# Engineering a nanobody against the transcriptional regulator SarZ

The target is the HTH-type transcriptional regulator SarZ from Flavobacteriales, or possibly one domain of it: MIAFSEHLCFKTYAVSRYITGLYKPYLDEISLTYPQYLVMLVLWENGEMNISKIGEYLHLDNGTLTPLLKRMEKNGLLSRNRSMDDERVVLINLTEDGKVLKEQTKHIPEAVQSCFPLNGEKKKELMNTLDEILLAQNQSEI

The starting nanobody (VHH) is: QVQLVESGGGLVQVGGSLRLSCVVSGSVRDMKNMGWYRQAPGKRREMVADIGPKGRTIYAGSVKGRFTISRDNAKKTSYLQMNNVKPEDTGVYYCRLVSSKMYWGQGTQVTVSS

This is the structural model for those sequences.
Amino acid sequence: MIAFSEHLCFKTYAVSRYITGLYKPYLDEISLTYPQYLVMLVLWENGEMNISKIGEYLHLDNGTLTPLLKRMEKNGLLSRNRSMDDERVVLINLTEDGKVLKEQTKHIPEAVQSCFPLNGEKKKELMNTLDEILLAQNQSEI
Amino acid sequence: QVQLVESGGGLVQVGGSLRLSCVVSGSVRDMKNMGWYRQAPGKRREMVADIGPKGRTIYAGSVKGRFTISRDNAKKTSYLQMNNVKPEDTGVYYCRLVSSKMYWGQGTQVTVSS
């Protein structure tokens, strides 16, 4: 039996809640939830994408993404259109309101990181470890 | 009740300097980032400078090298030193505190004249 303080799953859960919680004051000002913000980050970086590709970036399936994207469309941040080349493909694009919102958010990631001590080397090591865990998830699903 | 009170605004000539101060009054748990934003007429409010609880700073590109943000945690105060000001620095300057939510000051006018 391992001590409670040594449970990896609890530590990752607690850290995730802490870090995502640091975004909340910033995101409340622009009426975004954290998952919606992640979708916006992917679209600001990459432009037009199909739903499956967004899911690859976010490690989310279409069943989870579809209701999220429908709400964002209703809120005027993005549009969902079927591809002219393949009607089974849904393409996601930012609206003008969604595009201009980027400027209000540019500083948020650095501001959040300023709240906890994670230097460049420790950050790189942590990111590599997390990427290995996430890679195992993708391989299991395929 | 938490209040943020700005001071130090006013008229300044191009190339001159101003120092803005923001004092936080009232009880605030877990003061995180403090910052300065500005709004020119007809434009959106934009971030000017931000400083984390451990002193890491962030600047808008338009003010980097000219403006310096600092904070005194014991006095619950942030400062914006504005050097070599330009006409485009004219606007209302708001201080902002991040805690469990965001708190905003009422703003102080800075006007840069030639």
């Amino acid at each position: 039996m391992i001590a409670f303080s040594e449970h990896l799953c609890f530590k990752t859960y607690a850290v995730s809640r802490y870090i995502t919680g640091l975004y909340k004051p910033y995101l409340d000002e622009i009426s975004l939830t954290y998952p919606q913000y992640l979708v916006m980050l992917v679209l600001w970086e990459n432009g037009e994408m199909n739903i499956s590709k967004i899911g690859e970036y976010l490690h989310l399936d279409n069943g989870t993404l579809t209701p999220l994207l429908k709400r964002m469309e209703k809120n005027g941040l993005l549009s969902r259109n079927r591809s002219m080349d393949d009607e089974r493909v849904v393409l996601i694009n930012l609206t003008e309101d969604g595009k201009v919102l980027k400027e209000q958010t540019k500083h948020i990631p650095e501001a959040v990181q300023s709240c906890f001590p994670l230097n460049g080397e420790k950050k790189k090591e942590l990111m590599n470890t997390l990427d290995e865990i996430l890679l195992a998830q993708n391989q299991s699903e395929i | 009740q938490v209040q943020l009170v700005e001071s130090g605004g006013g008229l300044v000539q191009v190339g001159g300097s101003l120092r803005l101060s923001c004092v936080v009054s009232g009880s605030v748990r877990d003061m995180k980032n403090m910052g300065w934003y500005r709004q020119a007429p007809g434009k959106r409010r934009e971030m000017v400078a931000d400083i984390g609880p451990k002193g890491r700073t962030i600047y808008a590109g338009s003010v980097k090298g000219r403006f310096t943000i600092s904070r005194d945690n014991a006095k619950k105060t942030s400062y914006l030193q504005m050097n070599n000001v330009k006409p485009e620095d004219t606007g209302v300057y708001y201080c902002r505190l991040v805690s469990s939510k965001m708190y905003w000051g009422q703003g102080t006018q800075v006007t840069v004249s030639s």

All structures and binding outcomes described here come from computation, not measurement. Residues are numbered sequentially along each chain, not by an antibody scheme.

The site comprises two helical stretches of SarZ and an adjoining loop. One stretch presents Leu22, Pro25, Tyr26 and Glu29; the other presents Gln104, His107, Glu110, Ala111, Ser114 and Cys115. The loop adds Phe116 and Pro117.

In the starting model, the nanobody's CDR3 lies against the first stretch, CDR2 lies against the second, and CDR1 reaches both. Its framework residues Tyr37 and Met47 meet target His107, while Trp104 hydrogen-bonds to target Glu29. Each step mutates the best design so far, called the reference, and is judged against it.

## Step 1: D50M

Asp50 in CDR2 makes only glancing contact with target Ala111. Replacing it with methionine is predicted to be severely damaging, and the starting design remains the reference.

The variant cannot be placed on the target with confidence. A longer, uncharged side chain may fit poorly here, or the aspartate may support the nanobody's own structure.

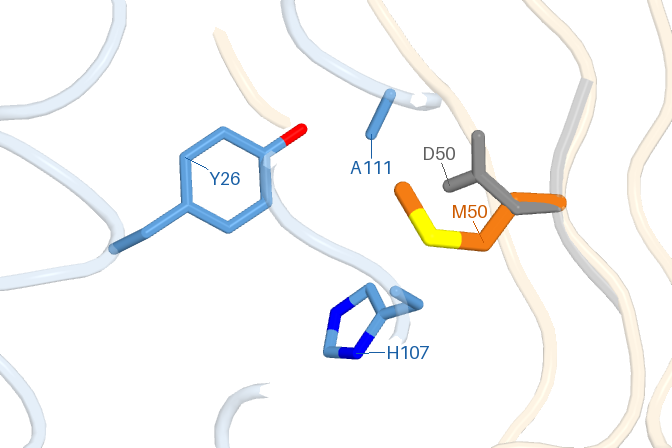
D50M laid onto the reference pose, with the old side chain gray, the new one orange, and target Tyr26, His107 and Ala111 blue. Here and below, any dashes link polar atoms that lie close in one sampled model; a bond that most other predictions lack is treated as absent in the text.

## Step 2: D50F and G52T

Asp50 now becomes phenylalanine, while Gly52, a CDR2 residue that grazes target Ser114, becomes threonine. The pair ranks far lower and is discarded.

No reliable binding geometry emerges. Both mutations add bulk near the target helix, so crowding is plausible, although losing the aspartate could be enough, as step 1 suggests.

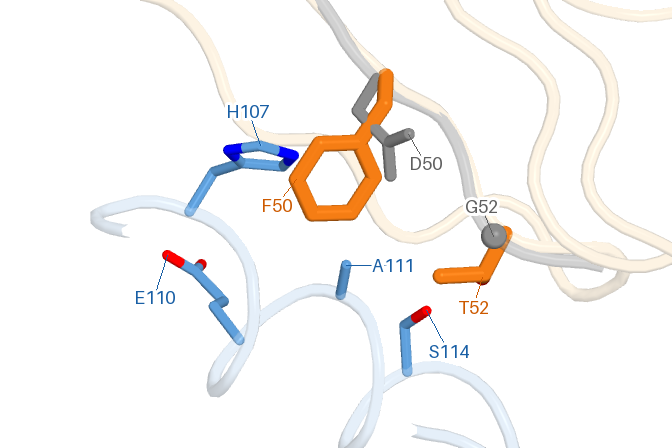
D50F and G52T laid onto the reference pose, beside target His107, Glu110, Ala111 and Ser114.

## Step 3: N33F and I58R

Asn33 in CDR1, which hydrogen-bonds to target Ser114, becomes phenylalanine. Ile58 in CDR2, which rests against target Glu110 and Ala111, becomes arginine. The modelled interaction gets much weaker, so the reference stands.

The predicted complex is too uncertain to reveal new contacts. Phenylalanine cannot reproduce the amide's hydrogen bond, and arginine puts a long, charged chain in place of a compact hydrophobic one. Either could be responsible.

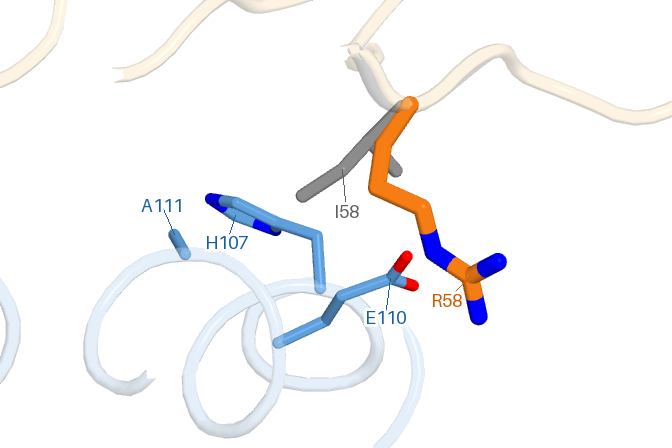
I58R superimposed on the reference pose, near target His107, Glu110 and Ala111.

## Step 4: R56K and S99T

Arg56 in CDR2 forms a salt bridge with target Glu110 and leans on Ser114; Ser99 in CDR3 just brushes target Pro25. With lysine and threonine in their places, the variant outperforms the starting design in silico and becomes the reference.

Lys56 keeps the Ser114 contact but loses the salt bridge, and Thr99 remains marginal. These contacts do not explain the gain, and neither mutation can be credited alone. The salt bridge does appear dispensable.

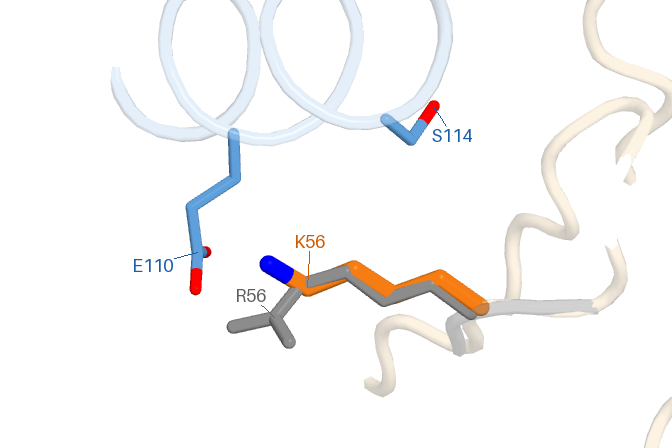
R56K beside target Glu110 and Ser114.

## Step 5: G52Y

The nanobody's Gly52, lightly touching target Ser114, is changed to tyrosine. This mutation is expected to hurt greatly and is not kept.

The model finds no convincing pose. Glycine probably lets CDR2 approach the helix more closely than an aromatic ring allows, or permits a backbone shape that other residues resist.

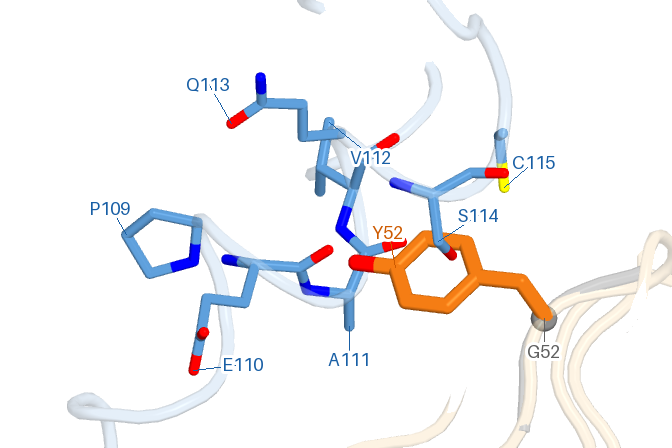
G52Y laid onto the reference pose, against target residues Pro109 to Cys115.

## Step 6: V98P

Val98 in CDR3 sits against the rings of target Pro25 and Tyr26. Proline at this position ranks far lower, and valine stays.

The variant's placement is uncertain. Proline is also nonpolar, but it restricts the backbone and removes an amide hydrogen, which may distort the base of CDR3.

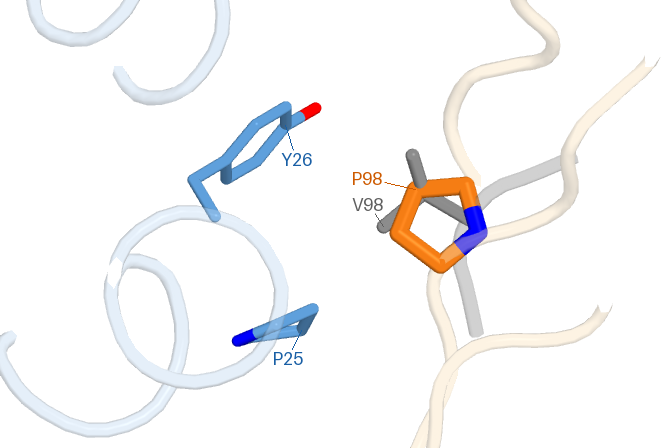
V98P beside target Pro25 and Tyr26.

## Step 7: K101M

Lys101 in CDR3, which scarcely reaches target Pro25, becomes methionine. The variant underperforms in silico, leaving the reference unchanged.

It has no dependable pose, and the faint original contact offers little explanation. Because methionine has a similar shape, the lysine's charge or polarity may be what matters.

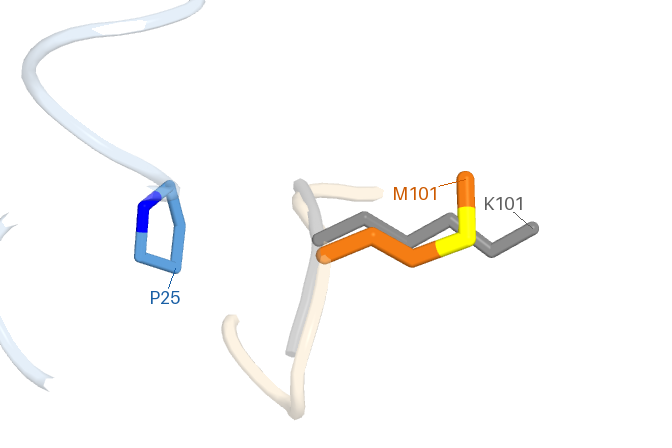
K101M near target Pro25.

## Step 8: N33S and G52V

Serine replaces the nanobody's Asn33, a hydrogen-bond partner of target Ser114, and valine replaces Gly52, which skims the same residue. Together they are predicted to be highly damaging, and neither is retained.

No trustworthy complex results. Serine may be too short to preserve the bond, and valine may crowd the helix. Threonine, tyrosine and valine at position 52 all accompany large losses, although only tyrosine is tested alone.

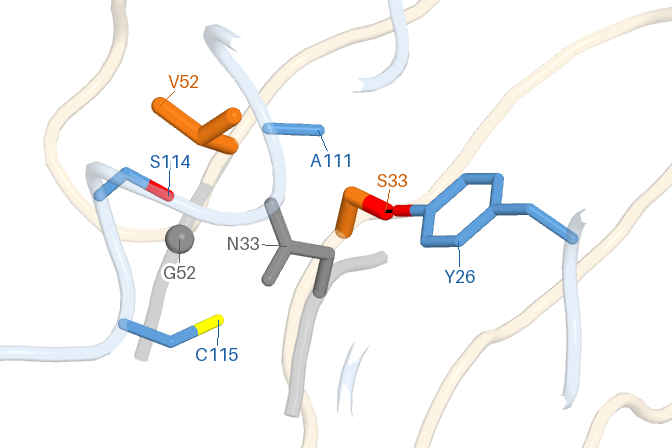
N33S and G52V with target Tyr26, Ala111, Ser114 and Cys115.

## Step 9: P53G and K54F

In CDR2, Pro53 lies against target Cys115, and Lys54 only grazes target Pro117. When they become glycine and phenylalanine, the modelled interaction gets weaker, so the reference holds.

Phe54 settles against Cys115 and Pro117, but Gly53 makes no lasting contact. Losing proline's packing and rigidity may outweigh whatever the aromatic ring adds, though this step cannot separate the two effects.

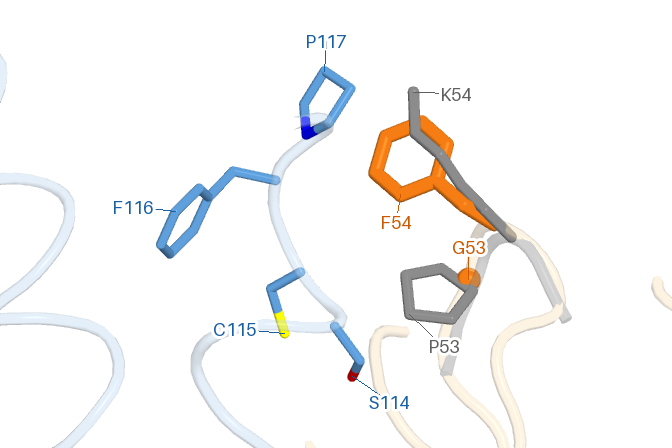
P53G and K54F alongside target Ser114, Cys115, Phe116 and Pro117.

## Step 10: K32R

Lys32 in CDR1, lying against target Leu22 and Cys115, becomes arginine. The mutation is predicted to be advantageous and joins R56K and S99T in the reference.

Arg32 preserves that packing and adds a hydrogen bond to the backbone of Leu22. Its longer reach and broad guanidinium group probably let it engage the carbonyl while still covering the nonpolar surface.

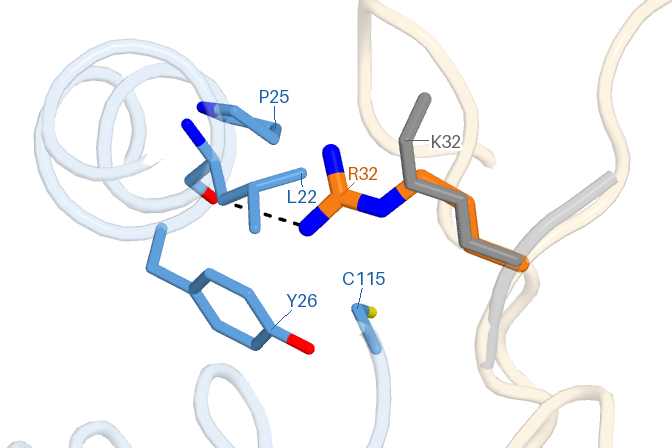
K32R among target Leu22, Pro25, Tyr26 and Cys115.

## Step 11: I58T and R96H

The nanobody's Ile58, packed against target Glu110 and Ala111, becomes threonine. Arg96 in CDR3, in slight contact with target Tyr26, becomes histidine. This variant ranks much lower and is dropped.

Thr58 retains Glu110 but loses Ala111, and His96 has no persistent contact. The nanobody also shifts, breaking the bond from Arg32 to target Leu22 and separating its Met102 from target Pro25. The shorter side chains may no longer support the original orientation, but their individual shares are unknown.

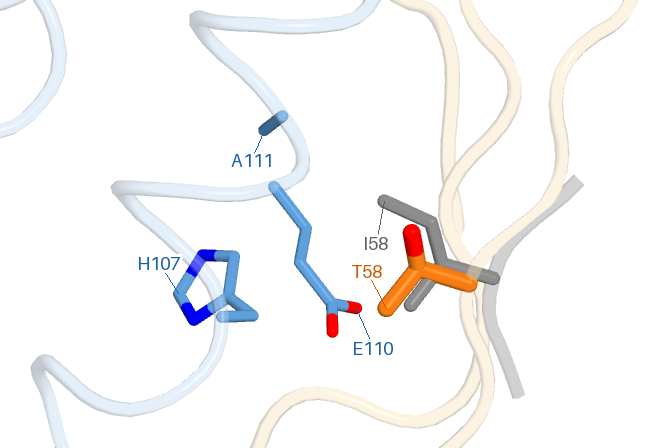
I58T beside target His107, Glu110 and Ala111.

## Step 12: M102S

Met102 in CDR3 stretches across target Pro25, Tyr26 and Glu29. Serine here is predicted to be tolerated, ranking about level with the reference, which keeps its methionine.

Ser102 hydrogen-bonds to the backbone of Pro25. The nanobody's Arg96 now also bonds to that backbone and packs against Tyr26, while its Trp104 gains packing with Glu29. These new contacts seem to offset the lost hydrophobic surface.

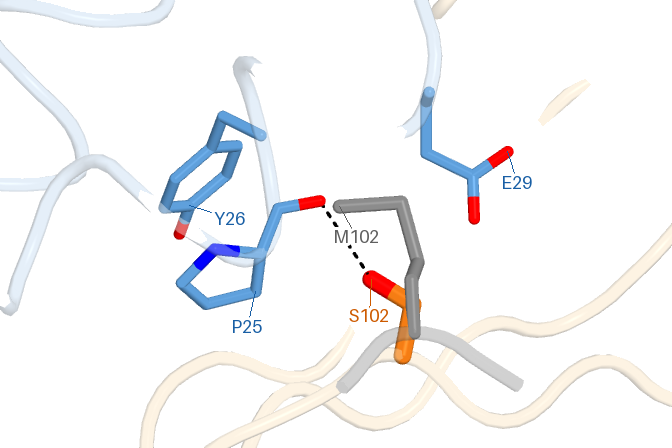
M102S with target Pro25, Tyr26 and Glu29.

## Step 13: P53M and T57A

Within CDR2, methionine replaces Pro53, the partner of target Cys115, and alanine replaces Thr57, which hardly touches target Glu110. The combination is expected to hurt and is set aside.

Neither new residue holds a steady contact. The nanobody's Lys56 loses target Ser114, although its Trp104 gains packing against target Glu29. As in step 9, removing proline may loosen CDR2, but T57A could contribute.

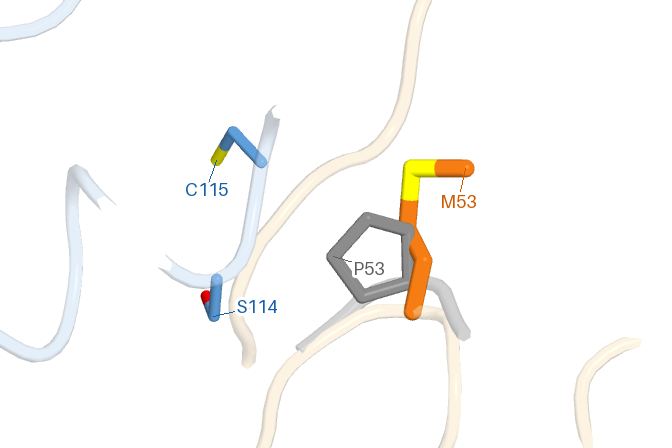
P53M near target Ser114 and Cys115.

## Step 14: K54L

Lys54 in CDR2 has no stable target contact in the current reference. With leucine there, the modelled interaction gets stronger, and the mutation is carried forward.

Leu54 nestles against target Phe116 and Pro117, a nonpolar patch that probably suits it better than it suits lysine. Phenylalanine also reaches this loop in step 9, which hints that the loss there comes from P53G.

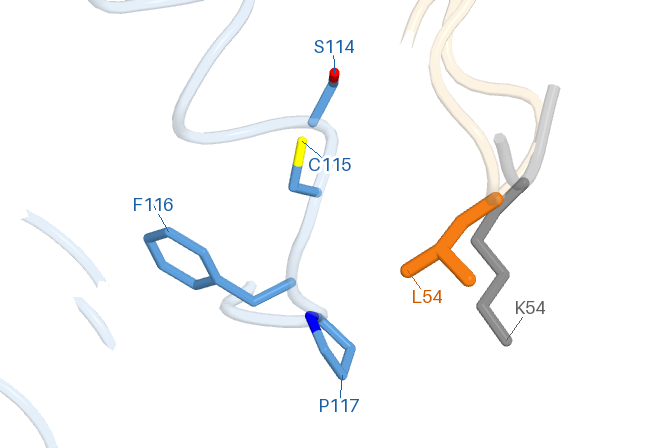
K54L alongside target Ser114, Cys115, Phe116 and Pro117.

## Step 15: R32W and P53L

The nanobody's Arg32, which rests on target Leu22 and bonds to its backbone, becomes tryptophan. Pro53, still against target Cys115, becomes leucine. The variant underperforms in silico by a wide margin, and the reference is kept.

Its binding mode is unresolved. Tryptophan may be too bulky and rigid to mimic arginine, and leucine lacks proline's backbone constraint; either or both could account for the loss.

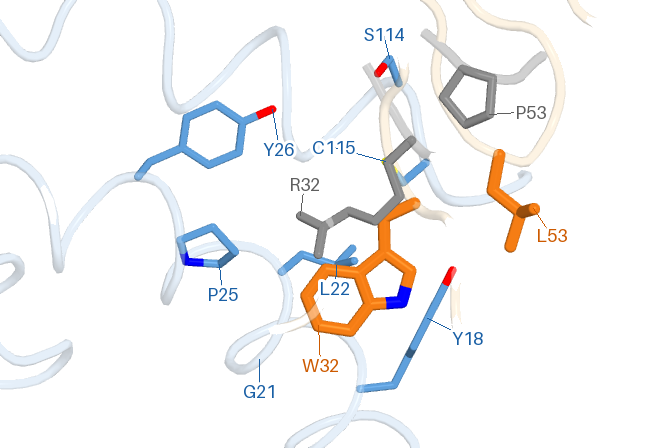
R32W and P53L with target residues including Leu22, Pro25, Tyr26, Ser114 and Cys115.

## The final design

The best design is that of step 14, carrying K32R, K54L, R56K and S99T: QVQLVESGGGLVQVGGSLRLSCVVSGSVRDMRNMGWYRQAPGKRREMVADIGPLGKTIYAGSVKGRFTISRDNAKKTSYLQMNNVKPEDTGVYYCRLVTSKMYWGQGTQVTVSS

It ranks far higher than the starting nanobody. Its interface is predicted with moderate confidence, and whether it really binds is unknown.

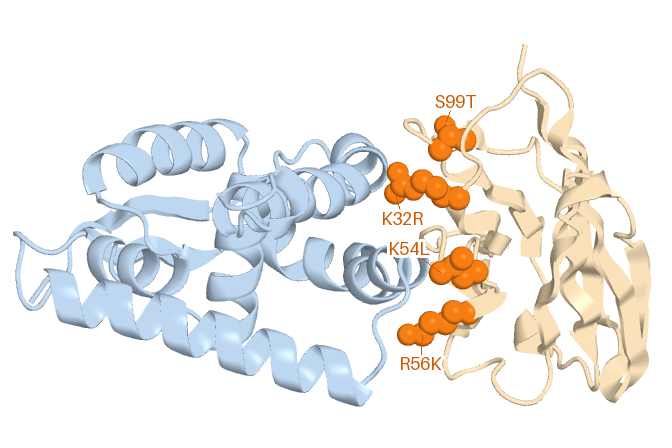
The final complex, with the target pale blue, the nanobody pale orange, and side chains that differ from the start as orange spheres.

## What SarZ wants from a binder

The predictions favor nonpolar packing supported by well-placed hydrogen bonds. The clearest gains come from arginine at nanobody position 32, reaching the backbone of target Leu22, and leucine at position 54, covering target Phe116 and Pro117.

Along the target helix from His107 to Cys115, the favored design uses a polar Asn33 to bond with Ser114 and the Ala111 backbone. The nanobody's Met47, Pro53, Lys56 and Ile58 supply the packing, with no apparent need for a salt bridge from position 56. On the other helix, its Val98 and Met102 cover target Pro25 and Tyr26, and Trp104 bonds to target Glu29. Position 102 also accepts a small, hydrogen-bonding serine.

The predictions argue against large hydrophobic replacements for the nanobody's Asp50, added bulk at Gly52, proline at 98 and methionine at 101. They also favor keeping Asn33, Pro53 and Ile58, although that evidence comes only from paired mutations. Even residues with little target contact, such as Asp50 and Gly52, can be costly to change in these models.